Researcher: The target is an N-acetylmuramoyl-L-alanine amidase from Bacillaceae.

Target sequence: MGWSQISQHLTTFPDGKVVVGRPFDTPPEGSFGLQNKSVMHAIEANSLAIENVGNFDKNRMTEEQKETIITITALLSLKFGLTPSIESITYHHWWDINSGERVLDKSEGHAVKTCPGTEFFGGNSTTSAKNNFYPLVLSKMKEISASMR

Starting minibinder: QRSLVRLARLFIDILESMMASGGVRSPFMEDMFDIVEAMAERHADGDPELEELLRKVKELRADFNN

Modeller: Nothing here is measured; all structures and effects on binding are computed predictions.

Researcher: Take the binder swaps L10F, S17E and I35A. L10 rests on target E67 and T71, S17 touches target K17 and hydrogen-bonds to V18's backbone, and I35 meets target I144 and M148.

Modeller: The modelled interface deteriorates sharply, leaving no reliable pose. Alanine may leave a hydrophobic gap, but any swap could be responsible.

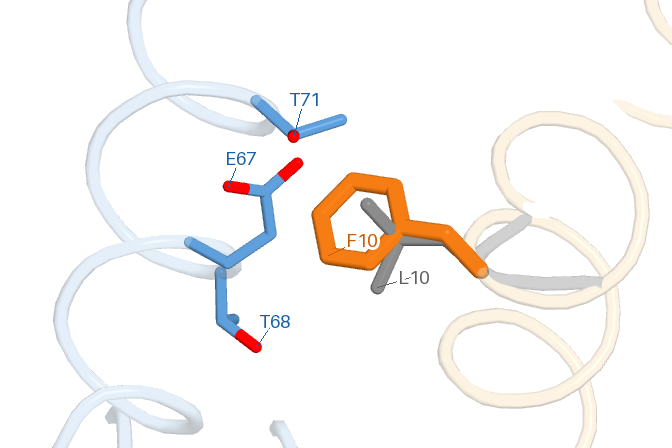
L10F, overlaid on the earlier pose, near target E67, T68 and T71, with the old side chain gray, the new orange and target residues blue. Here and below, any dashes link polar atoms that lie close in one sampled model; a bond that most other predictions lack is treated as absent in the text.

Researcher: What about L10M, M18L and D31L? Binder M18 lies against target V18 and V20, and D31 salt-bridges target K79.

Modeller: They are predicted to weaken binding greatly, and the binder's placement is uncertain. Leucine cannot form that salt bridge, which may contribute.

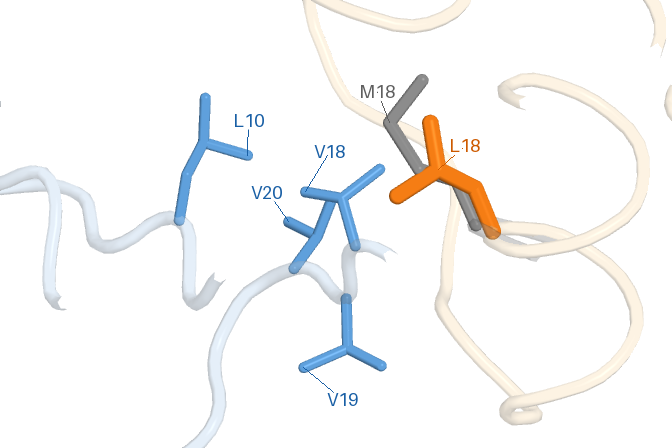
M18L beside target V18, V19 and V20.

Researcher: And L10Y, I35M and R42N? Binder R42 touches target R149 and bonds to its backbone.

Modeller: Again the modelled interface deteriorates badly. Without a trustworthy pose, contacts cannot explain why.

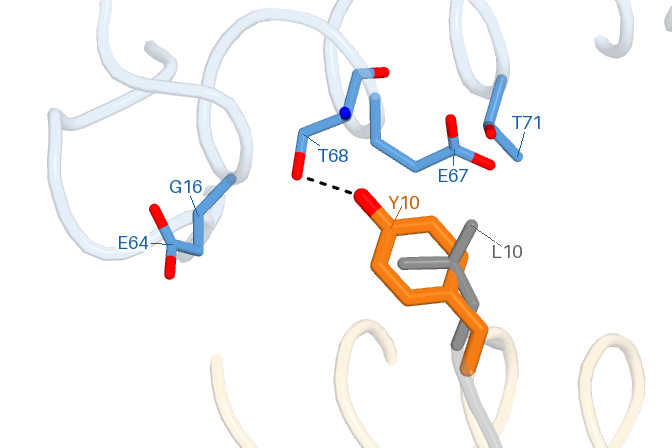
L10Y near target E67, T68 and T71.

Researcher: Consider S3R and D13R in the first helix. S3 grazes target E143, and D13 has no stable contact.

Modeller: The modelled interface improves, making this the working design. R3 still only grazes, while R13 hydrogen-bonds to target T68. Reversing the charge probably suits the nearby target acids E64 and E67.

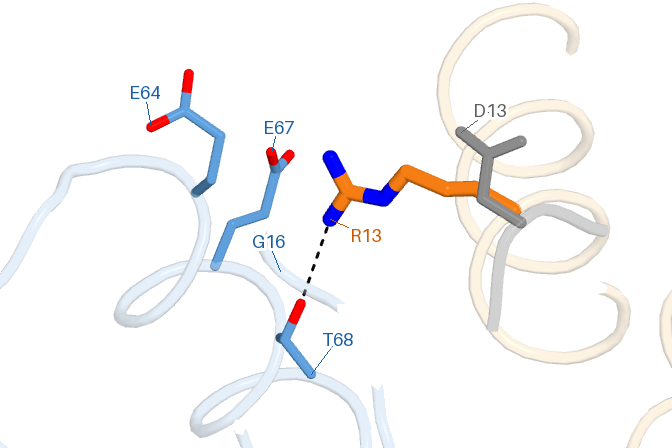
D13R among target E64, E67 and T68.

Researcher: Now L7R, F11L and D31N, where L7 lies on target E143 and I144, and F11 on target L75 and I144?

Modeller: This design is predicted to weaken binding. R7 pairs with target E143 and bonds to S147, but approaches the positive K140. L11 and N31 scarcely reach the target, so lost packing and the lost K79 bridge may outweigh the gains.

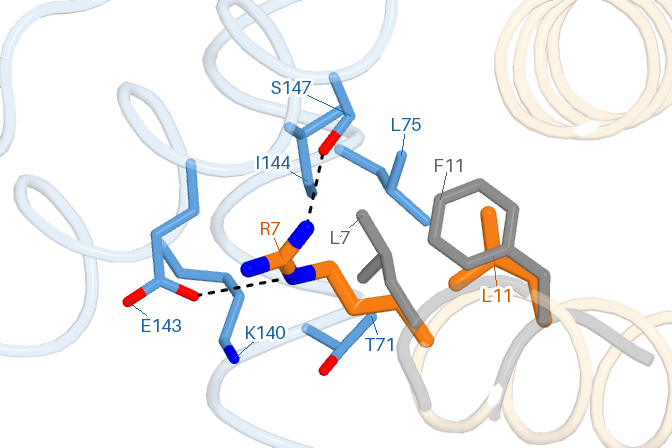
L7R and F11L near target L75, K140, E143 and I144.

Researcher: How about G23L and R42Y? The binder's loop residue G23 brushes target V20. R42 now touches target M148 and R149, bonding to M148's backbone.

Modeller: The modelled interface deteriorates. L23 finds no lasting partner, and Y42 keeps the packing without the bond. Replacing a flexible glycine might also strain the loop.

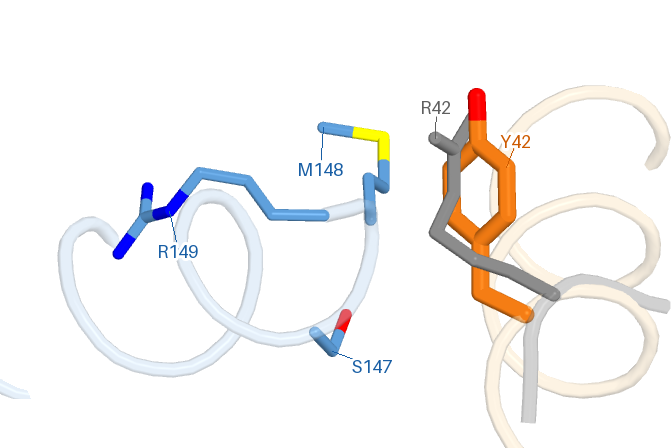
R42Y beside target M148 and R149.

Researcher: Suppose we combine L4Y, L7A and F11L. Binder L4 touches target S147, while L7 and F11 both reach target I144.

Modeller: Binding is predicted to weaken. Y4 still meets S147, but A7 loses contact and L11 only skims target T71 and L75. Shrinking both side chains probably leaves this hydrophobic patch poorly covered.

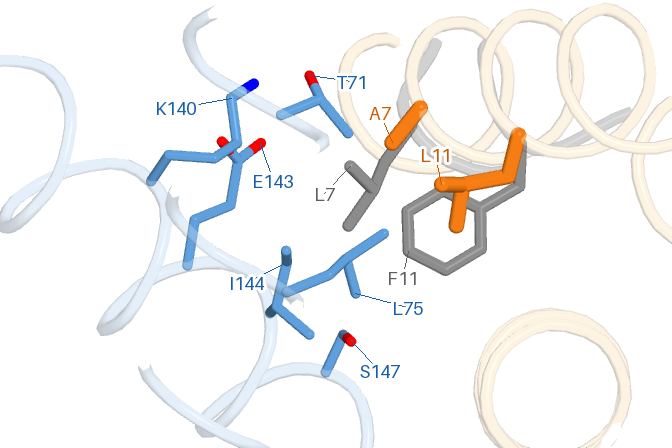
F11L and L7A near target T71, L75 and I144.

Researcher: What of R3K, R6S and R42Q? Binder R6 salt-bridges target E67, though close to K140.

Modeller: The modelled interface deteriorates here. K3 stays marginal, Q42 bonds to the backbone of target M148 and R149, and S6 loses contact. Giving up positive charge near E67 is one possible cause.

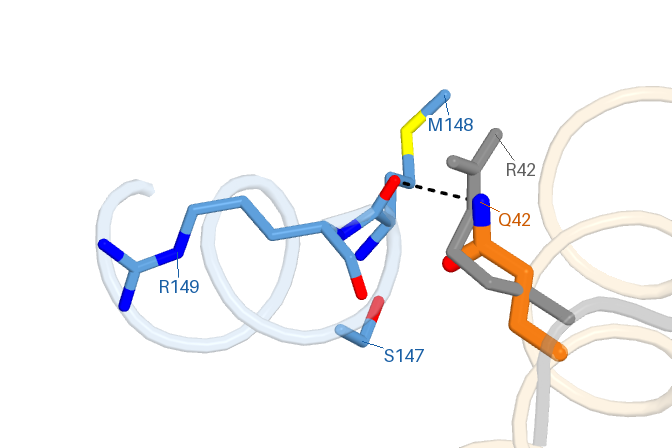
R42Q beside target M148 and R149.

Researcher: Take R3F, L7M and I14V, with binder I14 sitting against target V18 and T71.

Modeller: Together they are predicted to weaken binding. F3 settles on target E143, but M7 keeps only I144 and V14 only V18. The binder also loses R6's bridge and F11's contact with I144, suggesting a looser first helix.

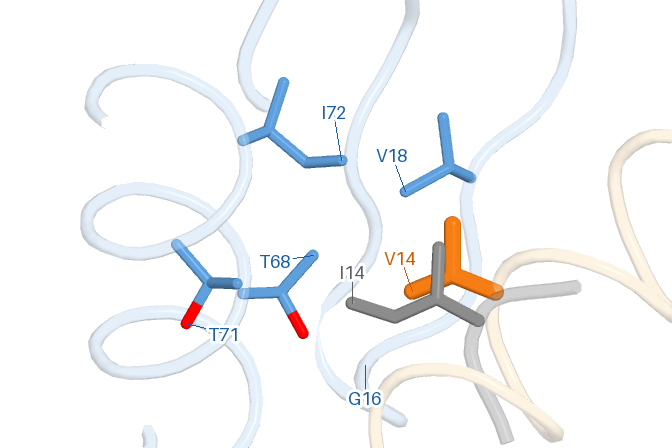
I14V near target V18, T71 and I72.

Researcher: And I14V with M39Q? Binder M39, in the second helix, leans on target S147.

Modeller: The modelled interface deteriorates severely. Q39 retains S147, and V14, a carbon shorter than isoleucine, again misses target T71. That small change doesn't explain so large a drop.

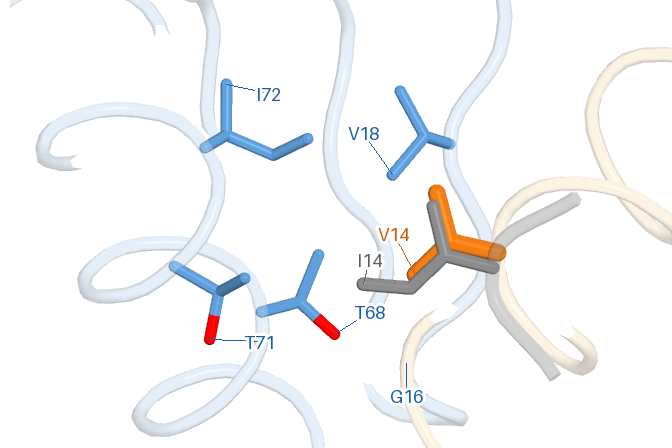
I14V with target V18, T68 and T71.

Researcher: What happens with L7Q and L10F, replacing the leucines on target E143 and I144, and on E67 and T71?

Modeller: They are predicted to weaken binding. F10 adds contact with target T68, while Q7 trades its packing for a hydrogen bond to S147. R6's bridge and I14's contact with T71 disappear. Every design replacing L7 has fared worse, so its fit may matter, although it never changes alone.

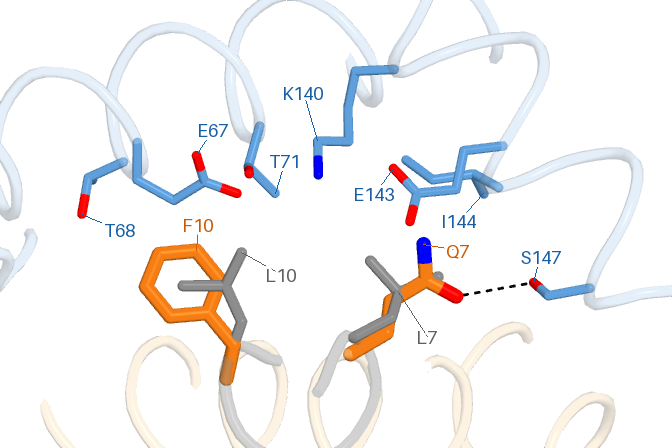
L10F and L7Q near target E67, T71, I144 and S147.

Researcher: Consider L10R, A38R and E59R. L10 covers target E67 and T71; binder A38 and E59 make no steady contact.

Modeller: Binding is predicted to strengthen, and this becomes the working design. R10 preserves that packing, salt-bridges target E64 and bonds to T68. R13 also reaches E64 and target D15's backbone, though R6 loses its bridge. R38 touches target M148 and bonds to its backbone, while R59 stays clear. Arginine's greasy stem and charged tip plausibly suit both sites, but the credit is shared.

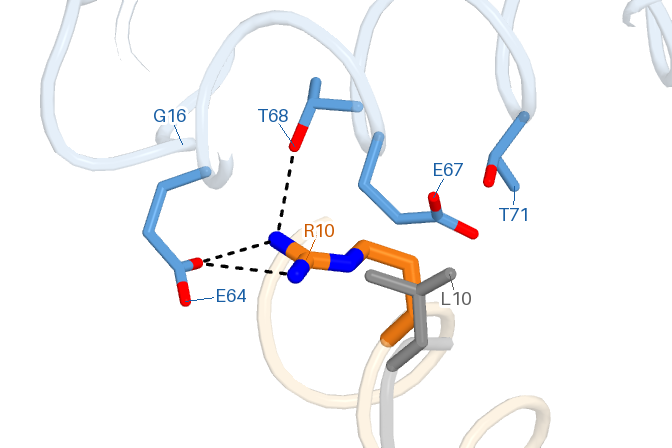
L10R among target E64, E67, T68 and T71.

Researcher: How about S17D and H43N? Binder S17 touches target K17 and bonds to V18's backbone; H43 bonds to target S147's backbone.

Modeller: The modelled interface deteriorates sharply. D17 keeps its bond and adds packing on V18, whereas N43 loses contact. That may loosen the second helix's grip.

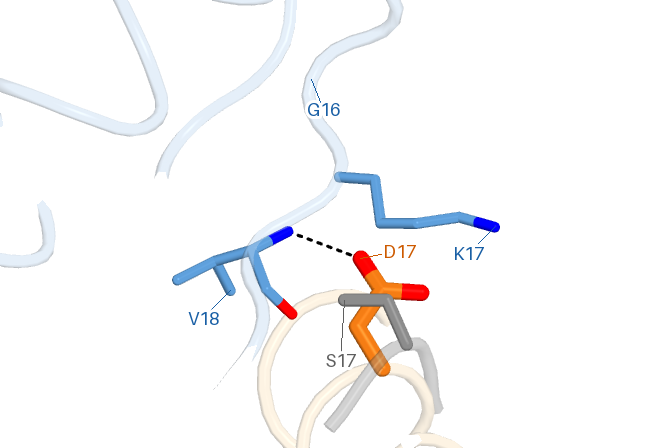
S17D beside target G16, K17 and V18.

Researcher: And S17D with F11I and E51Q? Binder F11 touches target T71, L75 and I144, while E51 is off the interface.

Modeller: The modelled interface improves, giving a new working design. D17 makes the same contacts as in the previous design, and I11 keeps only L75. Binder S21 gains a bond to target V20's backbone and F28 reaches K79, although M18 leaves target V18 and R42 loses a bond. The binder may settle differently, but contacts don't explain why isoleucine fares better than leucine at 11.

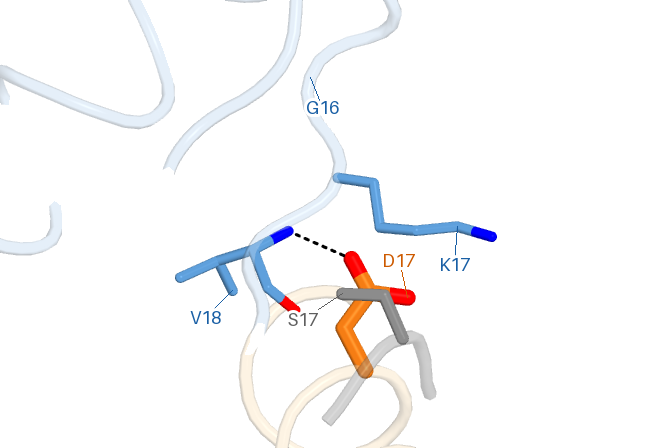
S17D near target K17 and V18.

Researcher: What about M32L, R42Q and H43N? Binder M32 touches target L75, while R42 and H43 bond to the backbone of target R149 and S147 respectively.

Modeller: Predicted binding is essentially unchanged, so the working design stays. L32 keeps L75, Q42 lies on M148 and R149 without the bond, and N43 now holds S147's backbone. The effect of H43N therefore seems to depend on context.

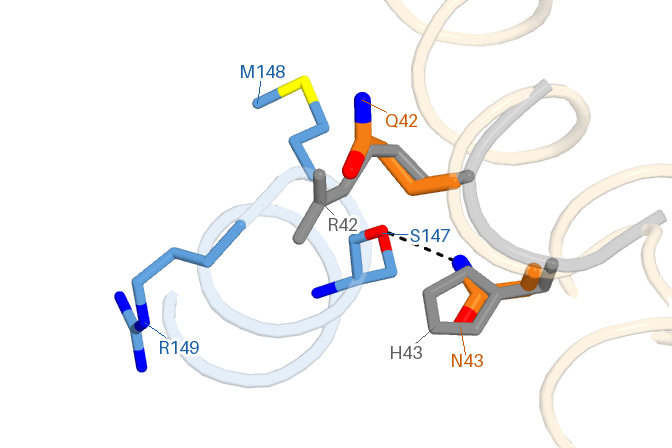
R42Q and H43N beside target S147, M148 and R149.

Researcher: Take R3D, L4R and F28M. R3 grazes target E143, L4 touches S147, and F28 nestles among target F24, I72, L75, L76 and K79.

Modeller: The modelled interface holds about level, and the swaps aren't kept. D3 remains marginal and M28 retains only L75 and L76. R4 adds a bond to S147's backbone, perhaps compensating.

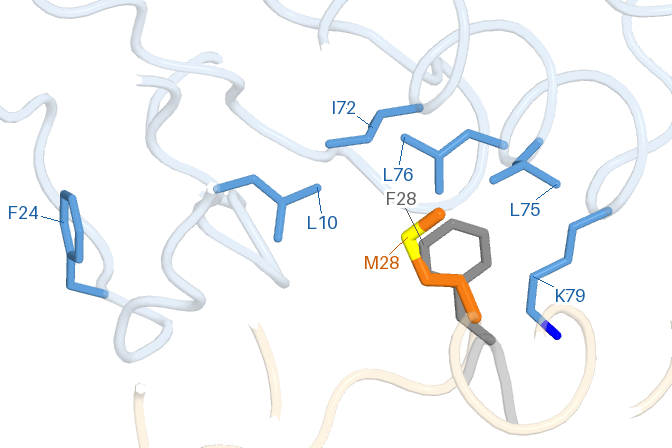
F28M among target F24, I72, L75 and L76.

Researcher: Which design is best overall?

Modeller: The one carrying S3R, L10R, F11I, D13R, S17D, A38R, E51Q and E59R. It has a confident modelled interface and is predicted to bind far better than the start.

Final sequence: QRRLVRLARRIIRILEDMMASGGVRSPFMEDMFDIVERMAERHADGDPELQELLRKVKRLRADFNN

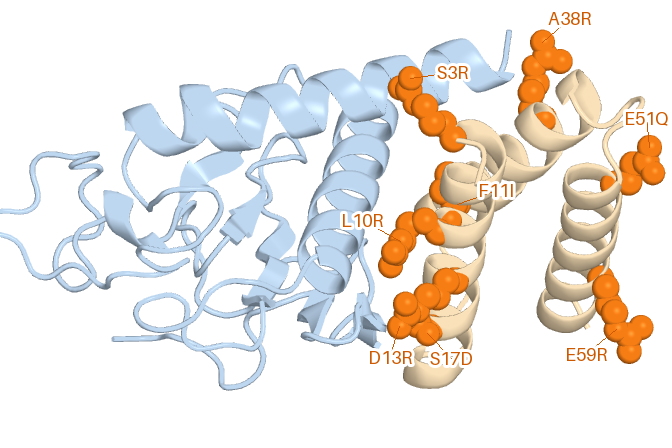
The final complex, with the target pale blue, the binder pale orange and changed side chains as orange spheres.

Researcher: What does this target want from a binder?

Modeller: The predictions favor a hydrophobic centre with polar edges, though every swap came with others. Binder L7, I11, I14, F28, M32 and I35 cover the target helices around I72, L75, I144 and M148, with some latitude at 28 and 32. Binder D17, M18 and S21 line the target strand from K17 to V20, offering packing and backbone hydrogen bonds.

At the edges, they favor arginines at binder 10 and 13 facing target E64, an acid at 31 facing K79, and hydrogen-bond donors at 38, 42 and 43 for the target's C-terminal backbone. They disfavor designs that replace L7, shorten I14, remove D31's charge, or put leucine at 11 or an aromatic ring at 10.